# Recognition of a viral glutaredoxin by a nanobody

A phenylalanine on a loop of the target, a viral glutaredoxin, lay cradled in the framework of the starting nanobody. Nearby, the binder's CDR3 loop ran along a target strand, and its acidic side chains met an arginine-bearing loop.

Target sequence: MKIEIYGIPEELFKCPGCIAAVDFCKSYSFDYEFIPVLIKDESPIGFRYDIERIDECKTRANKDTRPRQYPQIFVDDKWIGGYQTFKEKYEAGEL

Starting nanobody: QVQLVESGGGMVQPGGSLRLSCAASGFTFSNYDMSWVRRAPGKGPEWVSDIEGKTGQTWYADSVKGRFTISRDNAKNTLYLQMNSLKPEDTALYYCARDGFGSDDPYAHWGQGTQVTVSS

A model of the two together, with the target as the first chain:
């Protein structure tokens, strides 16, 4: 099972769903890749948006608009959605 | 040049209310979703609320749901945050932010912030 999590690094901006998704994967010892959509920089705010990763996520999820909510989770290249949907589908044996 | 200027912060007792404003310029305000973000002392930024430019649909962090109301006046290029039932935990620098996830501009655009202090 290949898990990819487009998300916000917690050191840049608090993302409870991103933290929960990573913790869920760790608790089950799943292999996963965390794909940050923010890039740390030296601006006064401390980050900028990774537009390429955001557009990649949009395209892979087959959406017309860029995602504004994170995480966005893919399992075996199939778009699942956010953490709650991922958790529910795993527990139901539907992944 | 994108400019965002927050106002309306201040000192208030627990249970009190404040209304924050954000004057926006340098972009077509109604085309952009807007956010309030806060930074408590010694902590990183925390999302508070979003509002869409086109639909006016709103979202709130669980910690403020039912107490805070985001709104906007597109004719005045102004974003608002009505904060009721304030708690000491709401003490923070509050920033007006233009949504960057839906934008072709990779840089984050926040104002300089307005301080809200809730203490006895």

All structures and binding outcomes here came from computation, not experiment. Numbering is sequential along each chain, not by antibody convention. Each variant was made from the reference, the best design up to that point.

## 1. Y107H and A108G

In CDR3, Tyr107 rested on target Arg48, and Ala108 on target Ile45 and Phe47. Replacing both was predicted to improve binding, and the variant became the reference. The new residues only grazed the target, but framework Arg39 gained hydrogen bonds to the backbone of target Pro44 and Ile45. Smaller side chains may have let the framework settle closer.

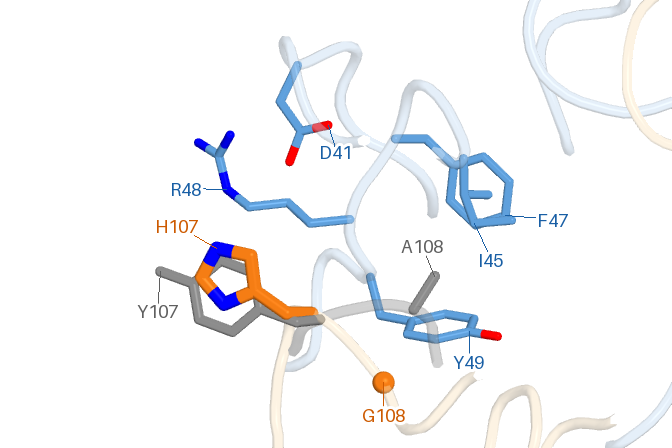
Y107H and A108G near target Ile45, Phe47 and Arg48, with old side chains gray, new ones orange and target residues blue. These views use one predicted model apiece and draw its polar contacts as dashes; only those that persist from model to model count as bonds in the text.

## 2. G100L

Gly100 in CDR3 scarcely reached target Tyr49. The leucine variant was expected to be a stronger binder and became the reference. Leu100 lay against target Phe13, and its backbone hydrogen-bonded to Tyr49. Covering the nonpolar ring probably outweighed the packing lost by binder Phe101 and Ser103.

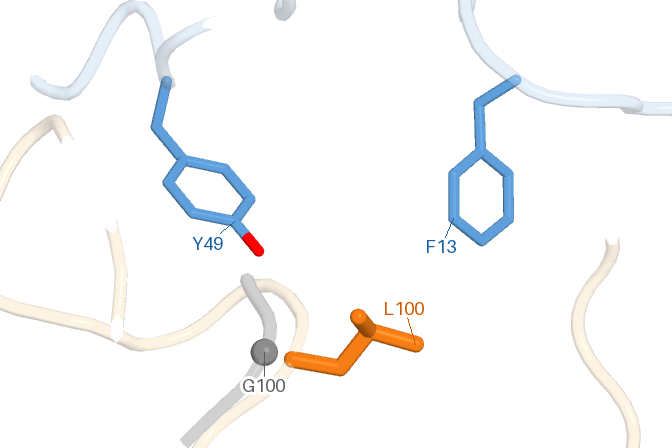
G100L beside target Phe13 and Tyr49.

## 3. F101L and G102A

In CDR3, Phe101 nestled among target Ile8, Phe13, Tyr49 and Tyr70, while the Gly102 backbone bonded to target Arg66. These replacements were predicted to impair binding. Leu101 exchanged packing on Tyr49 for a backbone hydrogen bond, Ala102 lost the Arg66 bond, and binder Glu52 lost its salt bridge to target Arg68. Either replacement could have been responsible.

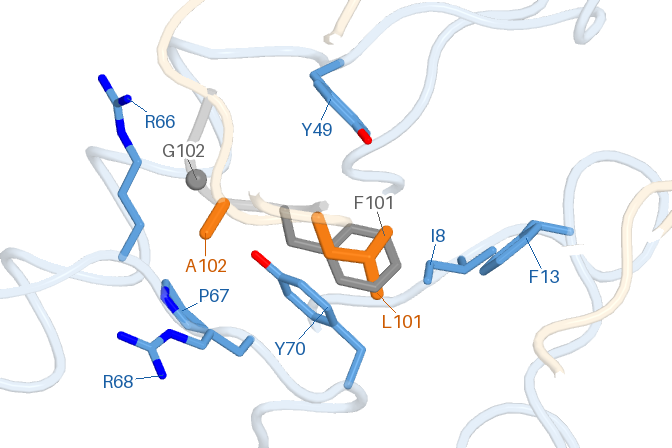
F101L and G102A among target Ile8, Phe13, Tyr49, Arg66 and Tyr70.

## 4. P106L and G108L

Pro106 in CDR3 touched target Ile51 and paired its backbone with that of target Tyr49, which Gly108 brushed. The variant was expected to be a far weaker binder. No reliable complex emerged, possibly because leucine crowded position 108.

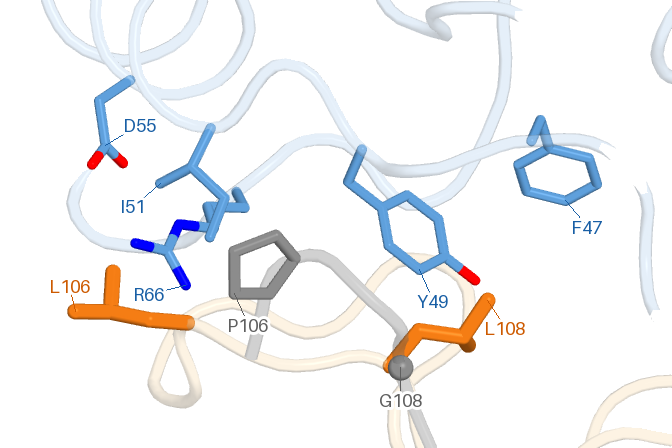
P106L and G108L laid onto the reference pose, near target Phe47, Tyr49 and Ile51.

## 5. E52S and L100P

Glu52 in CDR2 formed a salt bridge with target Arg68, and Leu100 covered target Phe13. Together, the replacements were predicted to impair binding severely. Ser52 made no lasting contact, and Pro100 left Phe13. Losing both a charge pair and nonpolar packing was the likely cause.

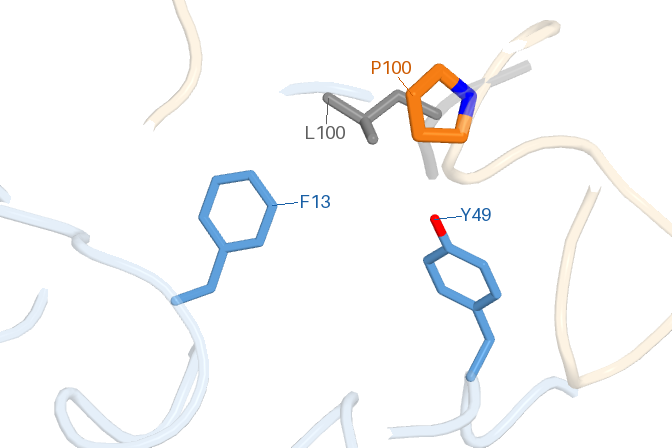
L100P beside target Phe13 and Tyr49.

## 6. G102W and G108V

Binder Gly102 bonded through its backbone to target Arg66, and Gly108 skimmed target Tyr49. A much weaker binder was predicted, with no dependable placement on the target. One or both sites may have lacked room for a large side chain.

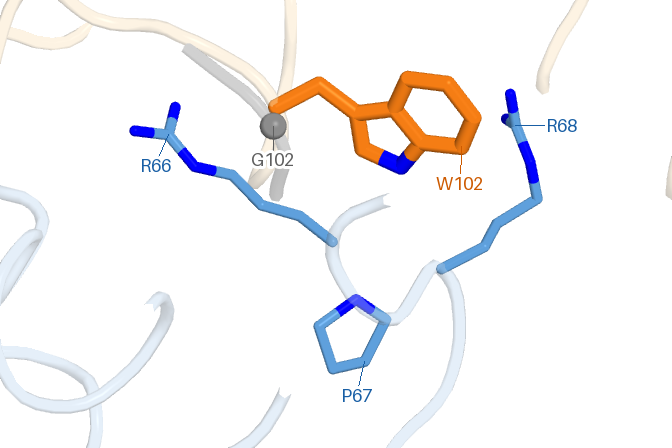
G102W near target Arg66, Pro67 and Arg68.

## 7. E52Q and L100I

Binder Glu52 paired with target Arg68, while Leu100 engaged target Phe13 and Tyr49. The variant was expected to be a far weaker binder. Neutral Gln52 could form no salt bridge, and Ile100 kept Phe13 but lost the Tyr49 hydrogen bond. Charge, branching or both apparently mattered even at similar size.

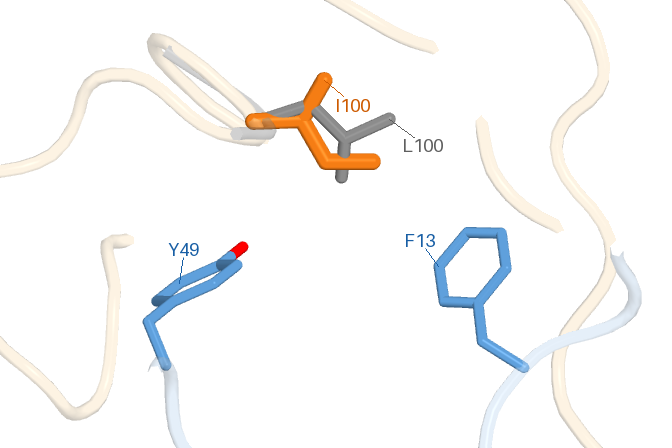
L100I with target Phe13 and Tyr49.

## 8. L100I and P106D

Binder Leu100 and Pro106 both bonded to target Tyr49, while touching target Phe13 and Ile51, respectively. Their replacement was predicted to impair binding greatly, leaving no credible pose. Aspartate would seem a poor partner for nonpolar Ile51, although its effect was not isolated.

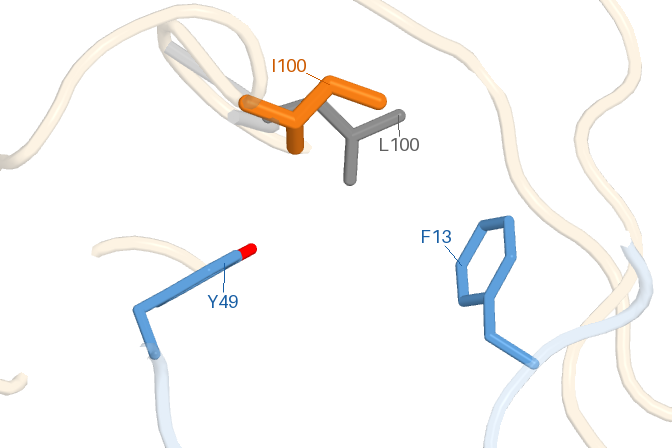
L100I laid onto the reference pose, beside target Phe13 and Tyr49.

## 9. H107I

His107 in CDR3 lightly contacted target Asp41, Arg48 and Tyr49. Isoleucine was expected to give a much weaker binder, and the complex could not be placed reliably. Such faint contacts did not explain the loss; perhaps a branched, nonpolar residue suited neither the loop nor its charged surroundings.

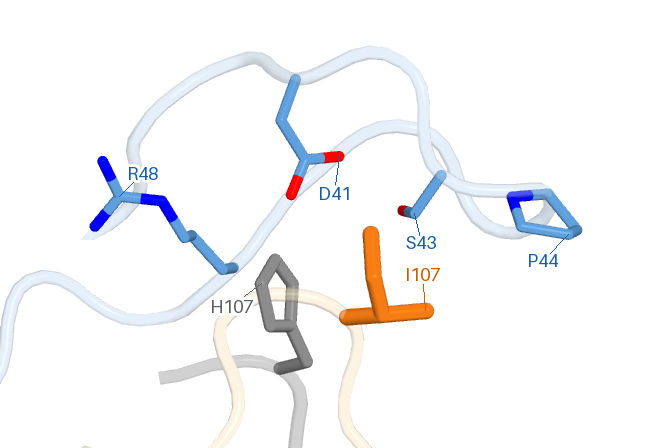
H107I near target Asp41, Ser43, Pro44 and Arg48.

## 10. L100F and D105Y

In CDR3, Leu100 leaned on target Phe13, and Asp105 grazed target Tyr49 and Ile51. The aromatic pair was predicted to impair binding sharply. With no trustworthy pose, crowding by either ring remained only a plausible explanation.

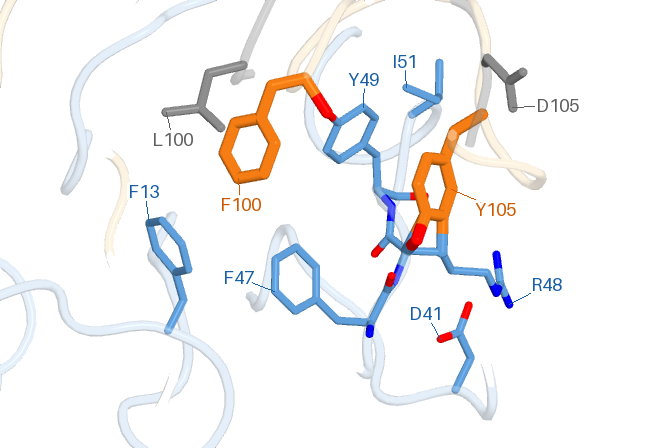
L100F and D105Y near target Phe13, Tyr49 and Ile51.

## 11. D99G and L100G

Asp99 in CDR3 had no consistent target partner, whereas Leu100 met target Phe13 and Tyr49. The variant was expected to be a far weaker binder and found no settled pose. Adjacent glycines removed the leucine side chain and may also have loosened the loop.

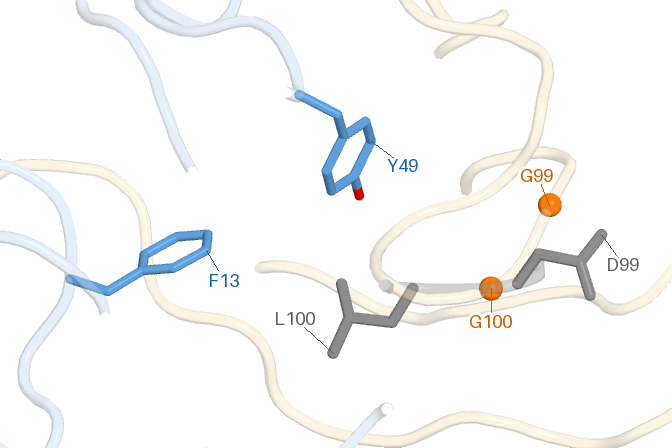
D99G and L100G near target Phe13 and Tyr49.

## 12. W59D and H107K

Trp59 in CDR2 lay against target Arg68, and His107 brushed target Asp41, Arg48 and Tyr49. Predicted binding was about the same, so the reference stayed. Asp59 only grazed target Gln69, and Lys107 target Tyr49. The tryptophan contact seemed dispensable, unless the replacements offset each other.

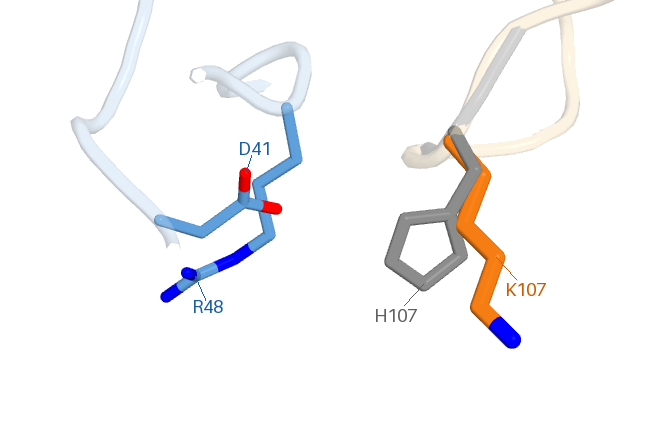
H107K near target Asp41 and Arg48.

## 13. F29I

Phe29 in CDR1 made no persistent target contact. Its replacement was predicted to leave binding essentially unchanged and was not kept. Ile29 also stayed clear of the target, presumably explaining the indifference.

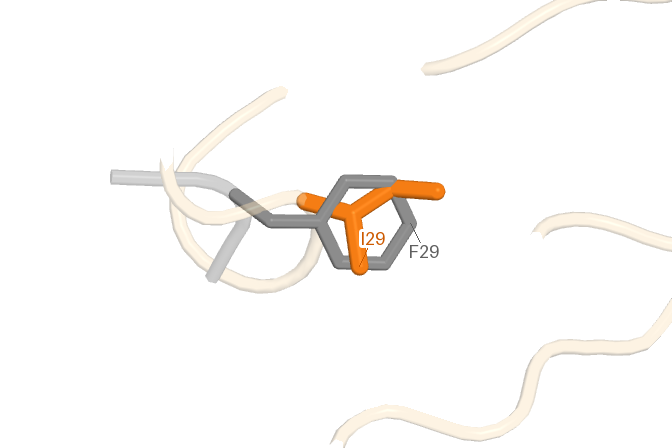
F29I, with no target residue close enough to draw.

## 14. G108R

Binder Gly108 sat just within reach of target Tyr49. Arginine was predicted to impair binding severely, and no reliable arrangement emerged. This single replacement suggested a shortage of space, consistent with the variants carrying leucine or valine here.

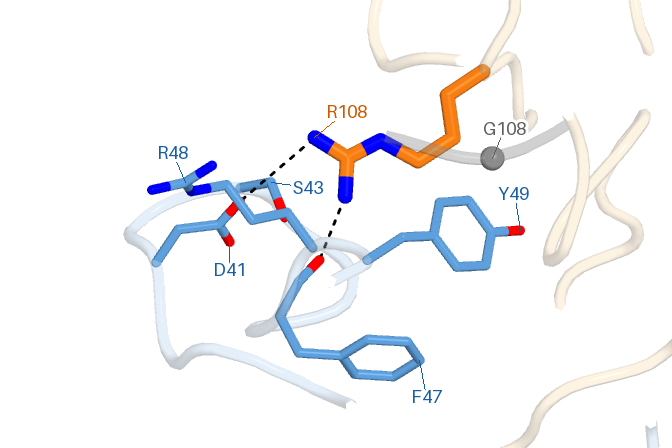
G108R near target Phe47, Arg48 and Tyr49.

## 15. L100A

Binder Leu100 covered target Phe13 and bonded to target Tyr49. The alanine variant was expected to be a much weaker binder. Ala100 merely brushed Tyr49, and binder Phe101 also lost Phe13. A methyl group was probably too short to sustain this nonpolar cluster.

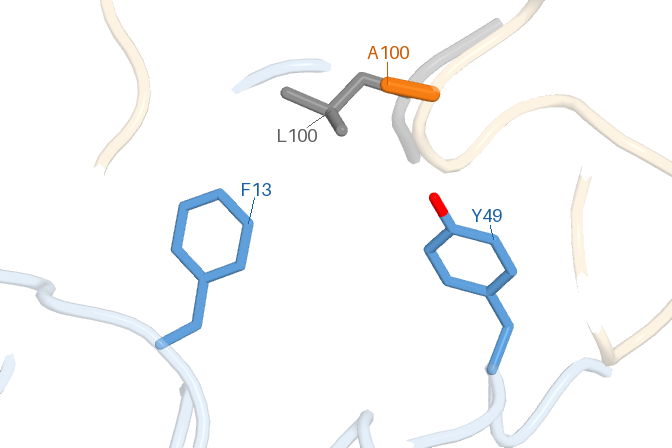
L100A beside target Phe13 and Tyr49.

## 16. G102Q and S103Q

In CDR3, Gly102 and Ser103 offered backbone hydrogen bonds to target Arg66. Glutamines were predicted to impair binding. Both still bonded to Arg66 and added packing, but binder Asp104 lost its Arg66 salt bridge and Phe101 left target Tyr49. The new contacts apparently displaced more valuable ones.

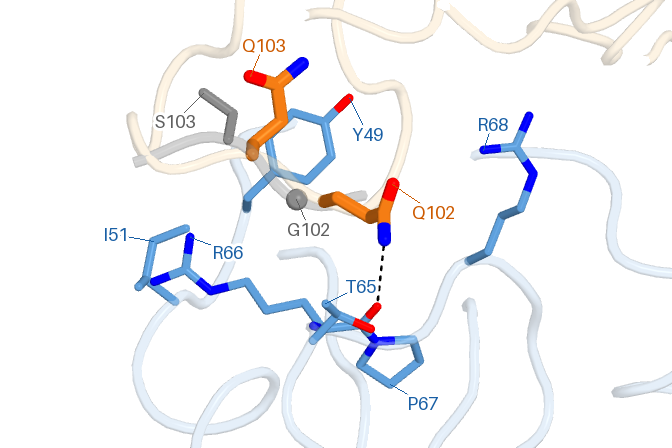
G102Q and S103Q near target Tyr49, Arg66 and Arg68.

## 17. S103T and D105G

Binder Ser103 bonded to target Arg66, while Asp105 skimmed target Tyr49 and Ile51. A far weaker binder was expected, without a convincing pose. Added branching or flexibility may have disturbed the shape of CDR3.

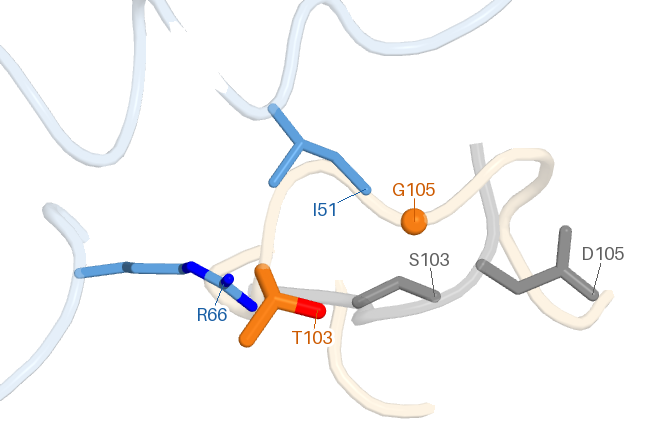
S103T and D105G laid onto the reference pose, near target Ile51 and Arg66.

## 18. L100W

Binder Leu100 met target Phe13 with its side chain and target Tyr49 with its backbone. Tryptophan was predicted to impair binding greatly. It kept both contacts and added packing on target Phe47 and Tyr49, but the framework lost contacts with target Pro44 and Ile45. The bulky ring may have wedged the partners apart.

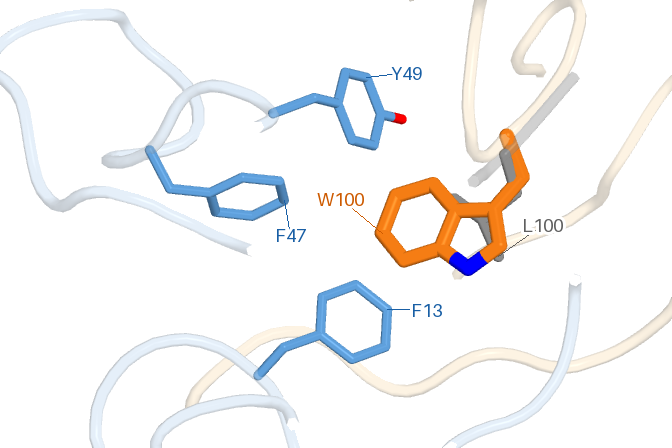
L100W among target Phe13, Phe47 and Tyr49.

## 19. P106V

Binder Pro106 rested on target Ile51 and shared a backbone hydrogen bond with target Tyr49. Valine was expected to give a comparable binder and was not adopted. It preserved both interactions, suggesting that a compact nonpolar residue sufficed.

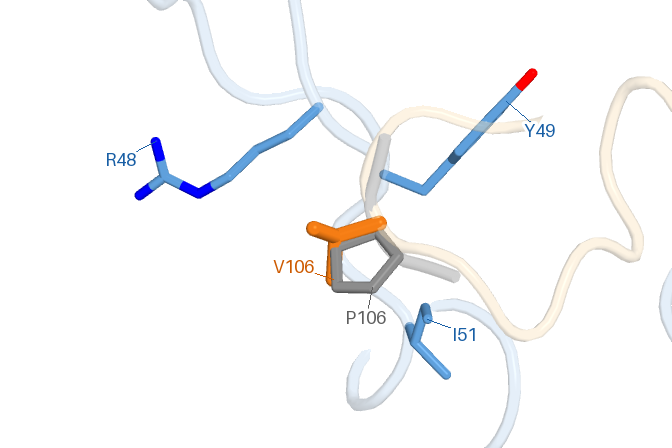
P106V beside target Arg48, Tyr49 and Ile51.

## What the target favored

The best design was variant 2, carrying G100L, Y107H and A108G. It was expected to be a far stronger binder than the starting nanobody.

Final sequence: QVQLVESGGGMVQPGGSLRLSCAASGFTFSNYDMSWVRRAPGKGPEWVSDIEGKTGQTWYADSVKGRFTISRDNAKNTLYLQMNSLKPEDTALYYCARDLFGSDDPHGHWGQGTQVTVSS

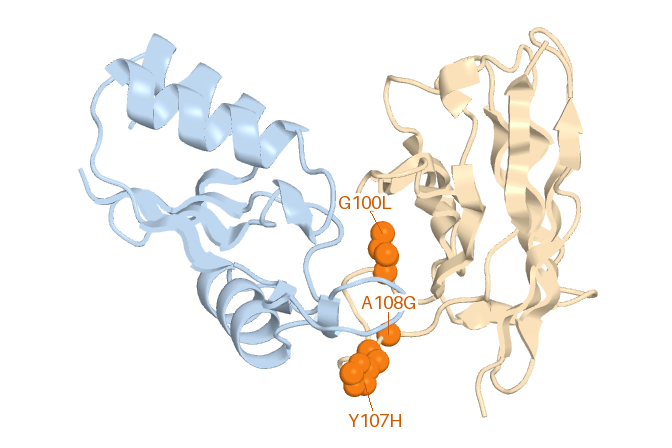
The final complex, with the target pale blue, the binder pale orange and side chains differing from the start as orange spheres.

The predictions favored a fitted nonpolar enclosure for target Phe13, built from binder Val37, Pro45, Trp47, Leu100 and Phe101. Leucine suited position 100 better than the smaller or larger residues tested alone. Framework Arg39, Tyr95 and Trp110 held the target loop around Ile45.

They also favored acidic partners for the target's arginines: binder Asp33 and Glu52 for Arg68, and Asp104 for Arg66, which also bonded to the backbone of binder Gly102 and Ser103. Along the target strand, the preference was for proline or valine at binder position 106, histidine or possibly lysine at 107, and glycine at 108.

The predictions argued against bulk at 108, isoleucine at 107, and added packing that came at the expense of salt bridges or framework contacts.